The antibody Fv covered a surface of the Mesorhizobium CpXC domain-containing protein that centred on a short strand, with hydrophobic residues to one side and many arginines and lysines around it. The structures were modelled rather than measured, so every effect on binding described here is a prediction.

Target sequence: MAGIRCARCNVTRYYKPAELREVIGNVTIDDVRDKVRCQQCKSREWMSAQLFHPTGEQAHTIRFRRLVQIRWEKRVIWRDE

Starting Fv: VH: QVQLVQSGAEVKKPGSSVKVSCKASGGTFRKLTLSWVRQAPGQGLEWMGWITARYGNTNYAQKFQGRVIITADESSNTAYMELNSLKSEDTAVYYCAKDPNNPFDDVFSVDDDPEYIWGQGTMVTVSS VL: DIVLTQTPLSLPVSLGDQASISCRSSQSLLYSSGNSYLHWYLQKPGQSPKLLIYKASNRASGVPDRFSGSGSGTDFTLKISRVEAEDLGVYFCSQEDYDGILTFGAGTKLELK

Computed backbone of the complex, before any changes:
């Protein structure tokens, strides 16, 4: 389980690490402030991440994001030369 | 890719207000963060503020606090910058620009590409 | 607020010269990741700025390798190894702080002697 949080806006989202990696690439816990920012305040300095294995009560109370689909759209751009 | 088209040039009197529009196309408007930057003739660039289109949150440069209002209208894919109490030193080209922002869910984005996408600029002339 | 100070403000050159432009920040731009969030732009008359270098030393897409950036913390340099006519214009540095506040240097005009 990967948790990503903005401490300034007090928002947290939880992901399966492999699914998050498919969406944003390889981002280490130490790199989260460099790579990820909050959409609400634009801050990267208030970003944090943790990896943990939820057990017991956590396994029943944590709601996490499930990657359902990545959709690719073809975009064609022309320029006269 | 997102394209930004701004409203046309304006001539204003001191003490009045101007509202410049910035219409976005080619992307999802509510995912955008938009900045406004101005450039007086022969001068450097001056950041005025930004807005997160989804949340309507703004941050204004201290110099413009109390005079600038930045808004976003999702129904028209258009952001607006209103500058009040105009003075002659407000004569400038006003740019909107899409901030480097790549949302991957509802609250977080990846900052992979630092390049802004700029509108064409809007000349605002303040003269008596 | 962070202040960026560029030197020189005007840099006359001949084509083929090396050129070097300095940007000094009033506060450190070095983050815990080791990156310095200092960017370089070129603006030609009547055009919007175009990104050249980001995070002090990374060339933006399509930027020729004669452009290089260096520095960390408070002192940064943009170098052009051999100036071409298309390189003429105004160069400026910029930074974004953790609140999304942008600041810009005053610019350096690269022009022919």
């Amino acid at each position: 389980m990967a948790g990503i949080r903005c401490a300034r806006c007090n928002v947290t989202r939880y992901y399966k690490p492999a699914e998050l990696r498919e969406v944003i690439g390889n981002v280490t816990i130490d790199d989260v402030r460099d790579k990820v920012r909050c959409q609400q305040c634009k801050s990267r300095e208030w970003m944090s991440a943790q990896l943990f294995h939820p057990t017991g009560e956590q396994a029943h109370t944590i709601r996490f994001r499930r990657l359902v689909q990545i959709r690719w759209e073809k975009r064609v751009i022309w320029r006269d030369e | 890719q997102v394209q930004l088209v701004q409203s046309g040039a304006e001539v204003k009197k001191p003490g009045s207000s101007v509202k410049v529009s910035c219409k976005a196309s080619g992307g999802t408007f509510r995912k955008l963060t938009l900045s406004w930057v101005r450039q007086a003739p022969g001068q450097g660039l001056e950041w005025m503020g930004w807005i997160t289109a989804r949340y309507g949150n703004t941050n204004y440069a201290q110099k413009f606090q109390g005079r600038v209002i930045i808004t976003a209208d999702e129904s028209s894919n258009t952001a607006y910058m209103e500058l009040n109490s105009l003075k002659s030193e407000d004569t400038a080209v006003y740019y909107c620009a899409k901030d480097p922002n790549n949302p991957f869910d509802d609250v977080f984005s990846v900052d992979d590409d630092p390049e802004y996408i700029w509108g064409q600029g809007t000349m605002v002339t303040v003269s008596s | 607020d962070i202040v960026l100070t560029q030197t020189p403000l005007s840099l006359p050159v001949s084509l083929g010269d090396q050129a070097s432009i300095s940007c000094r920040s009033s506060q450190s731009l070095l983050y815990s990741s080791g990156n310095s969030y200092l960017h370089w732009y070129l603006q030609k008359p009547g055009q919007s700025p175009k990104l050249l270098i980001y995070k002090a030393s990374n060339r933006a897409s399509g930027v020729p390798d004669r452009f290089s950036g260096s520095g960390s913390g408070t002192d940064f340099t943009l170098k052009i190894s051999r100036v071409e006519a298309e390189d003429l214009g105004v160069y400026f540095c910029s930074q974004e702080d953790y609140d999304g506040i942008l600041t810009f240097g005053a610019g350096t005009k690269l022009e022919l002697k």

Numbering ran sequentially along each chain, not by an antibody scheme. Heavy-chain V107, S109 and D111, in CDR-H3, paired backbone to backbone with target Q39, R37 and K35. Heavy-chain F104 and F108 lay against the hydrophobic surface, while heavy-chain D105 and D106 met target arginines. The light chain reached target R8, D34 and the loop around R44.

## Mutant 1

Heavy-chain V110I with light-chain G100A was predicted to be advantageous relative to the starting design. The isoleucine kept the valine's contact with target I24 but not with K35. The alanine rested against target K42, which glycine had only grazed, although light-chain E96 lost its salt bridge to that lysine. A little more nonpolar bulk may have improved the fit, but neither mutation was tested alone. Both were carried forward as the baseline.

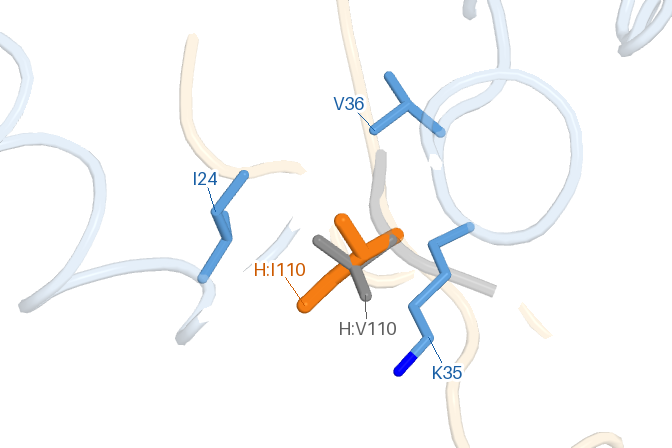
Heavy-chain V110I beside target I24, K35 and V36, with the old side chain gray, the new one orange and the target's residues blue. In every panel, a dashed line is a polar contact in that particular model; the text goes by what most predictions agree on, which may be fewer bonds.

## Mutant 2

Light-chain N35P was predicted to be tolerated. Proline could not replace the asparagine's hydrogen bond to target D34, and light-chain S33 and Y37 also lost contacts with that aspartate. These CDR-L1 contacts appeared to contribute little. With no gain, the baseline was kept.

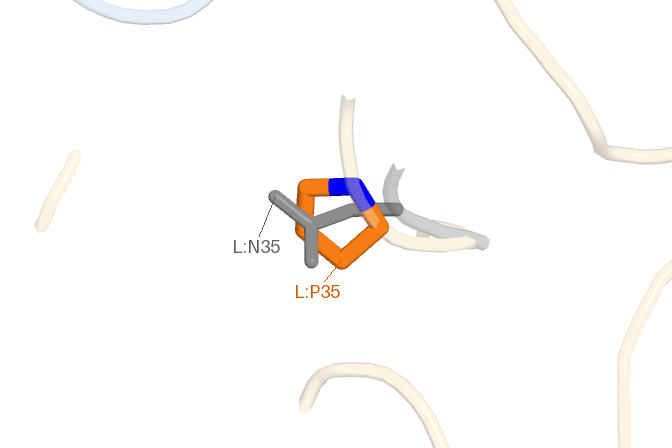
Light-chain N35P, with the old binder laid onto the new pose.

## Mutant 3

Together, heavy-chain D99S and F108Y were predicted to be damaging. The serine gave up a salt bridge to target K42. The tyrosine stayed in the phenylalanine's site and added hydrogen bonds to the backbone of target I4, C6 and V11. Either the lost charge pair or the cost of burying a hydroxyl could have outweighed those new bonds.

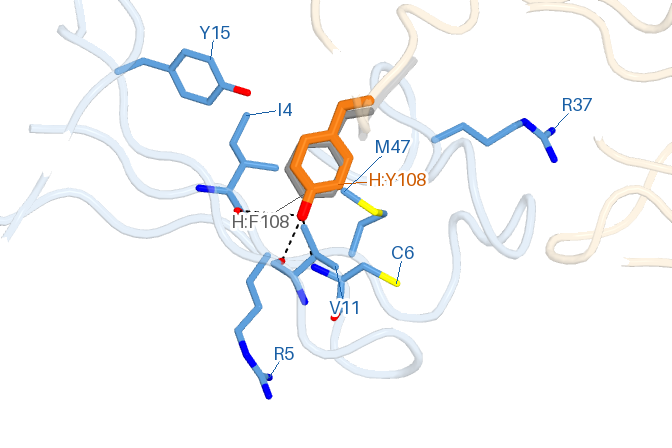
Heavy-chain F108Y among target I4, R5, C6, V11 and M47.

## Mutant 4

The prediction for heavy-chain F104Y with V107L was strongly damaging. The tyrosine touched target V23 in place of L20, while the leucine kept its backbone pairing and added target V11. Nearby, heavy-chain D105 and F108 both lost backbone hydrogen bonds to target Q39, suggesting that even conservative enlargements could shift this stretch of CDR-H3.

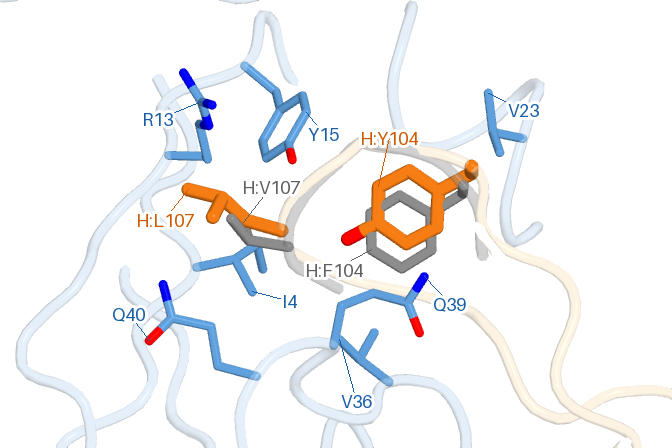
Heavy-chain V107L and F104Y with target R13, Y15, V23, V36 and Q39.

## Mutant 5

Heavy-chain F104I plus D106N was predicted to be severely damaging. The isoleucine retained target Y15, I24 and V36 but no longer reached L20. The neutral asparagine lost the aspartate's salt bridges to target R13 and R65. Losing both was a plausible cause, though it could not be separated from removal of the aromatic ring.

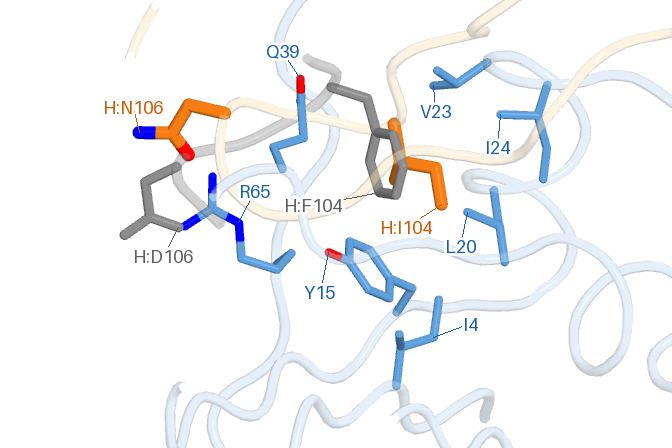
Heavy-chain F104I and D106N with target Y15, L20, I24, Q39 and R65.

## Mutant 6

Combining heavy-chain S109H with light-chain S32I was predicted to be damaging. The histidine kept the backbone pairing with target R37 but pressed against target Q39, which lost its hydrogen bonds to heavy-chain D105 and F108. The isoleucine dropped a hydrogen bond to target E45. Crowding of the glutamine was one possible explanation, with neither mutation isolated.

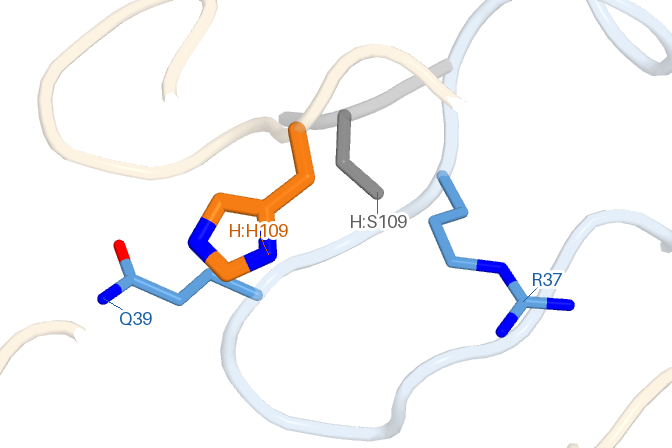
Heavy-chain S109H beside target R37 and Q39.

## Mutant 7

Light-chain Y98F came out as tolerated in the prediction. Phenylalanine lay against target E45 just as tyrosine had, so the hydroxyl seemed dispensable. A salt bridge from heavy-chain D112 to target K35 appeared without evident benefit, and the baseline stood.

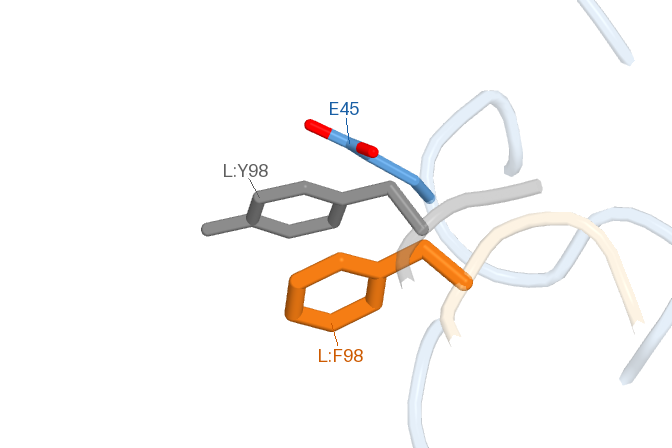
Light-chain Y98F beside target E45.

## Mutant 8

Heavy-chain D105Y with S109K was predicted to be strongly damaging. In the baseline, the aspartate bonded to target Y15, Q39 and R65, and the serine paired with target R37. The mutant could not be placed reliably, so its contacts offered no explanation. On chemical grounds, removing an acid and adding a lysine probably suited this basic surface poorly.

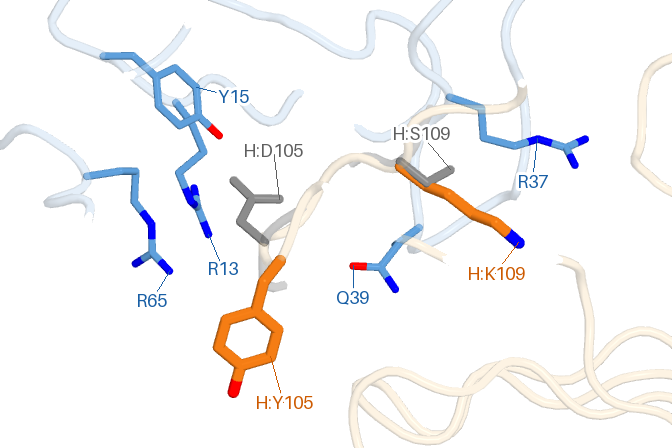
Heavy-chain D105Y and S109K with target R13, Y15, R37, Q39 and R65.

## Mutant 9

Shortening a CDR-L1 side chain through light-chain L30V was predicted to be tolerated. Neither leucine nor valine made a lasting contact with the target, consistent with the unchanged outcome. The mutation was not retained.

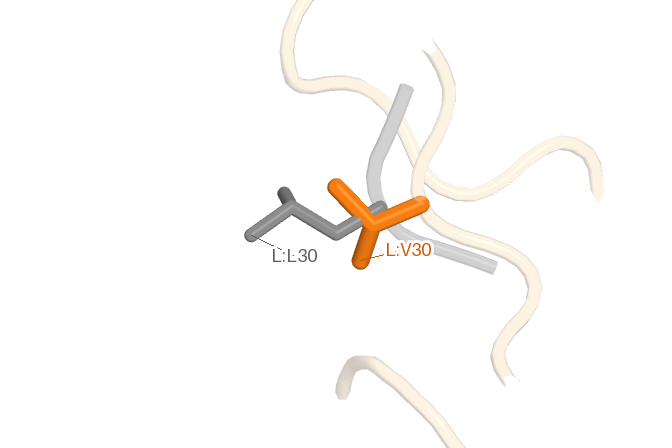
Close-up of light-chain L30V.

## Mutant 10

Light-chain S33E was predicted to be damaging. Serine had sat against target D34, and glutamate brought a negative charge close to that same acid. Repulsion probably outweighed a new backbone hydrogen bond there. Light-chain Y37 also lost its bond to target D34, but that loss had been tolerated in mutant 2.

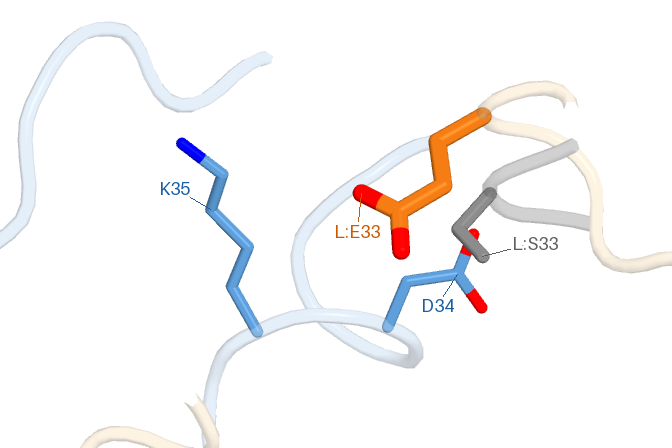
Light-chain S33E near target D34 and K35, with the old binder laid onto the new pose.

## Mutant 11

For heavy-chain F104Y with D106G, the predicted effect was severely damaging. The tyrosine lost target I24 and V36 while gaining V23, and glycine removed the salt bridges to target R13 and R65. Two backbone hydrogen bonds to target Q39 also disappeared. The losses echoed mutants 4 and 5, again without showing which position mattered more.

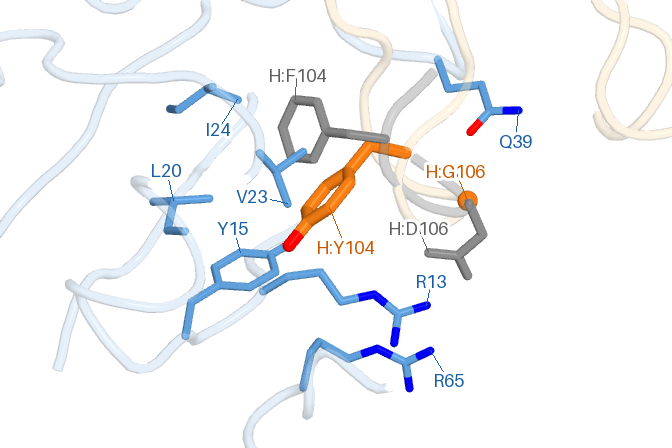
Heavy-chain F104Y and D106G with target R13, Y15, L20, V23 and R65.

## Mutant 12

Heavy-chain F108V and S109V were together predicted to be strongly damaging. The phenylalanine had contacted target I4, R5, V11, R13 and M47, next to the serine's pairing with target R37. No dependable pose emerged to show what replaced these contacts. Valine may simply have been too short to fill the ring's site.

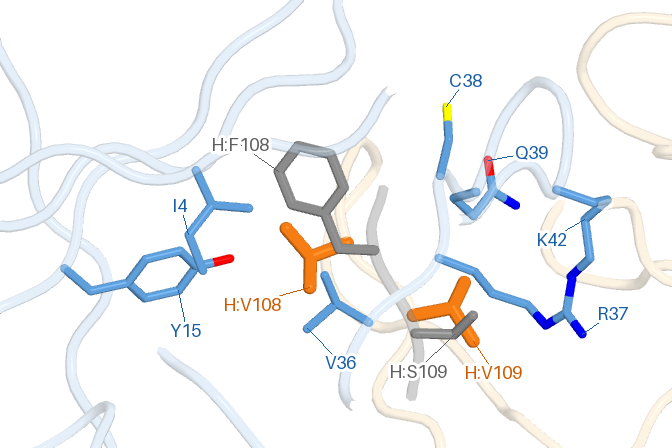
Heavy-chain F108V and S109V with target I4, Y15, V36, R37 and Q39.

## Mutant 13

Light-chain A100Y was predicted to be tolerated. The ring kept the alanine's contact with target K42 and extended to R37. The site evidently had room for it, but the extra contact brought no clear gain, and alanine remained in the baseline.

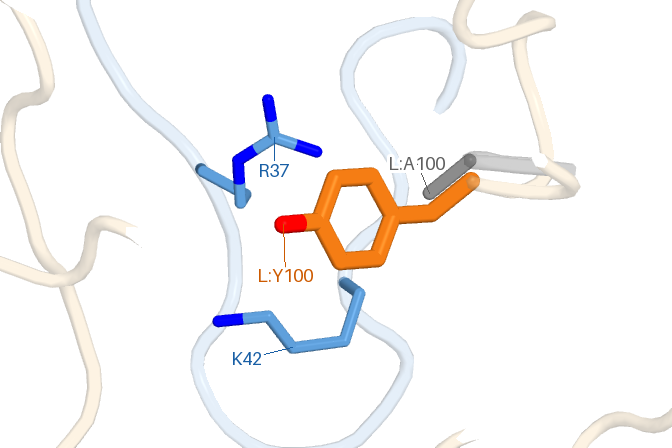
Light-chain A100Y beside target R37 and K42.

## Mutant 14

Pairing heavy-chain S109R with light-chain Y37G gave a strongly damaging prediction. The arginine kept its backbone pairing but leaned on target R37 and Q39, and the glutamine lost the same two hydrogen bonds as with histidine in mutant 6. Glycine removed the tyrosine's contacts with target D34 and R44. The repeated pattern suggested that bulk at heavy-chain 109 disturbed the loop, although the missing tyrosine could also have contributed.

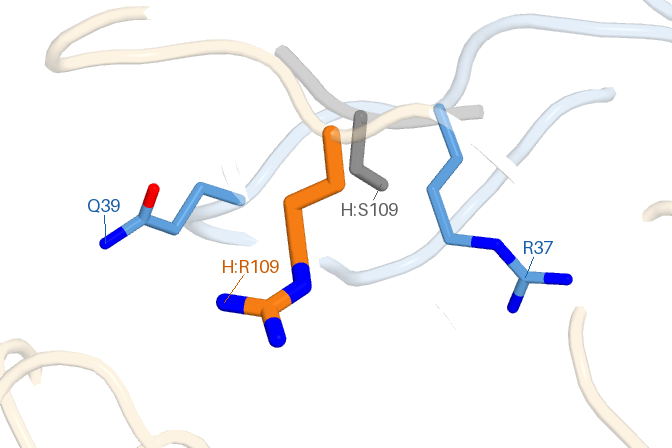
Heavy-chain S109R beside target R37 and Q39.

## Mutant 15

On its own, heavy-chain F108L was predicted to be severely damaging. Leucine kept target I4 and touched Y15 and V36, but lost target R5, V11, R13 and M47, along with the backbone hydrogen bond to Q39. This single mutation indicated that hydrophobicity was not enough, and that the site probably needed the reach and flat face of a ring.

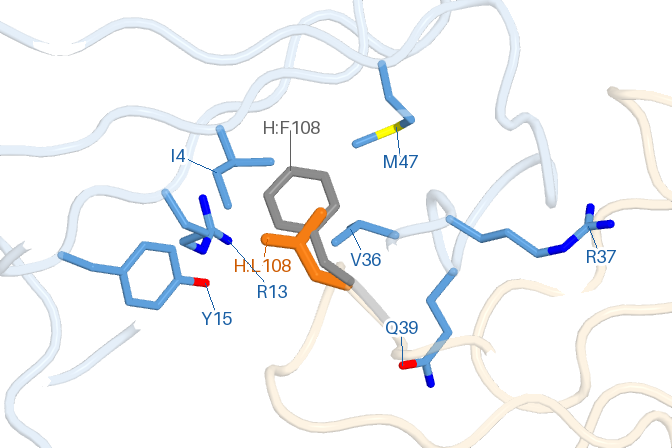
Heavy-chain F108L among target I4, R13, Y15, V36 and M47.

## Mutant 16

Heavy-chain N57G with light-chain S32R was predicted to be tolerated. Hydrogen bonds to the target Q40 backbone and to target E45 were lost, and the arginine sat near the like charge of target R33. The contacts did not explain why this cost so little, though these positions may have been exposed enough to adjust. The baseline was unchanged.

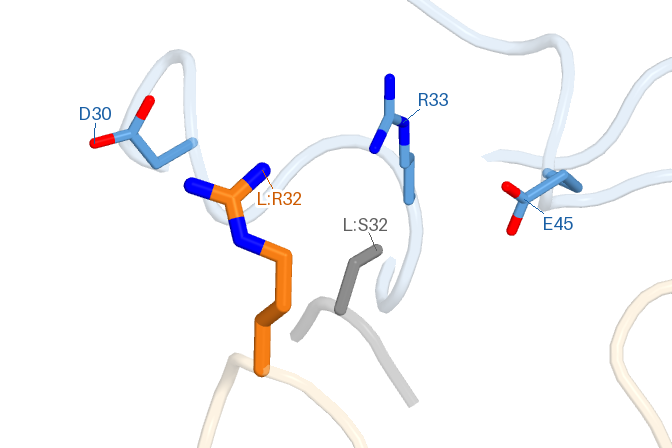
Light-chain S32R near target D30, R33 and E45.

## Mutant 17

The predicted effect of light-chain A100W was damaging. Tryptophan added target R37 to the alanine's contact with K42, just as the tolerated tyrosine had, so the contacts did not account for the difference. The larger indole may have exceeded the available space.

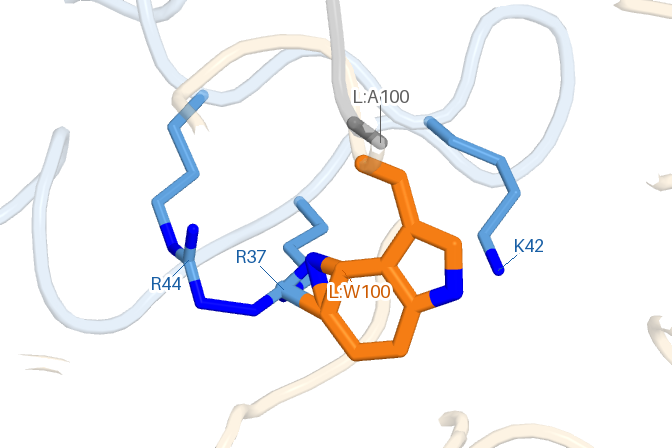
Light-chain A100W with target R37, K42 and R44.

## Mutant 18

Light-chain Y98D was predicted to be advantageous. Where tyrosine had only rested on target E45, aspartate also hydrogen-bonded to target S43 and the backbone of R44 and E45, while its own backbone bonded to target R8. Light-chain Y37 lost its bond to target D34. A short carboxylate probably suited the loop's hydrogen-bond donors better than either aromatic ring had. The mutation was carried forward.

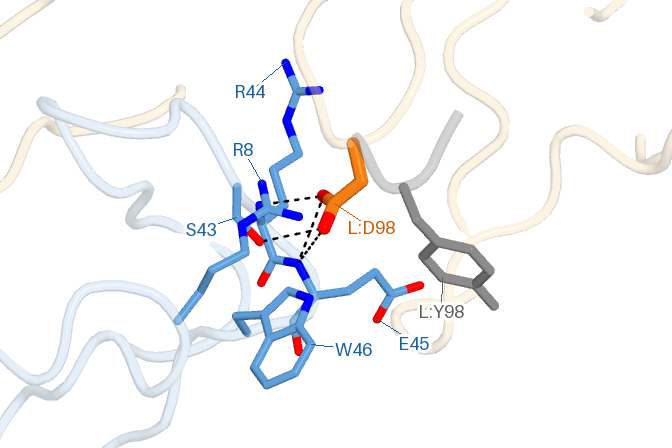
Light-chain Y98D with target R8, S43, R44, E45 and W46.

## The resulting design

The best design was mutant 18, carrying heavy-chain V110I and light-chain G100A and Y98D. It was predicted to bind far better than the starting Fv, with moderate confidence in the modelled interface.

Final Fv: VH: QVQLVQSGAEVKKPGSSVKVSCKASGGTFRKLTLSWVRQAPGQGLEWMGWITARYGNTNYAQKFQGRVIITADESSNTAYMELNSLKSEDTAVYYCAKDPNNPFDDVFSIDDDPEYIWGQGTMVTVSS VL: DIVLTQTPLSLPVSLGDQASISCRSSQSLLYSSGNSYLHWYLQKPGQSPKLLIYKASNRASGVPDRFSGSGSGTDFTLKISRVEAEDLGVYFCSQEDDDAILTFGAGTKLELK

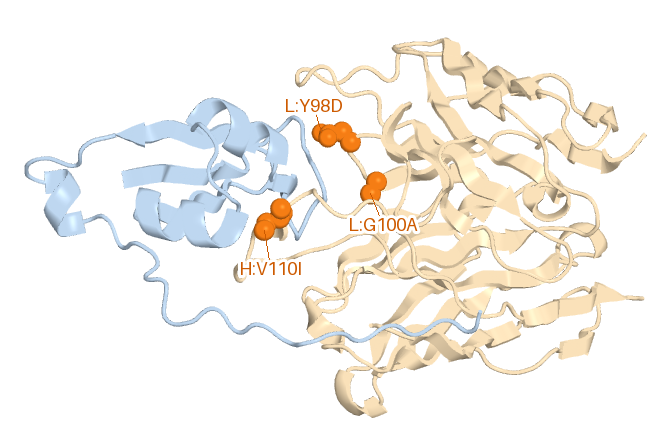
The whole final complex, with the target pale blue, the binder pale orange and the side chains that differ from the start as orange spheres.

The predictions favored a CDR-H3 paired along target K35 to Q39, with phenylalanine at heavy-chain 108 reaching target I4, V11 and M47. They also favored keeping heavy-chain F104 on the hydrophobic patch around target I24, the acids D105 and D106 near target Y15, R13 and R65, and a small serine at heavy-chain 109, although that evidence came only from double mutants.

Gains came from around this core: isoleucine at heavy-chain 110 together with alanine at light-chain 100, and aspartate at light-chain 98 to accept hydrogen bonds from target S43 to E45. Light-chain 30 and 35 were forgiving of the mutations tried. The predictions disfavored a smaller aliphatic residue at heavy-chain 108, tryptophan at light-chain 100, and combinations that removed CDR-H3 acids or crowded target Q39. Even on this basic surface, they favored negative charge only where a cation or hydrogen-bond donor met it, and not at light-chain 33 beside target D34.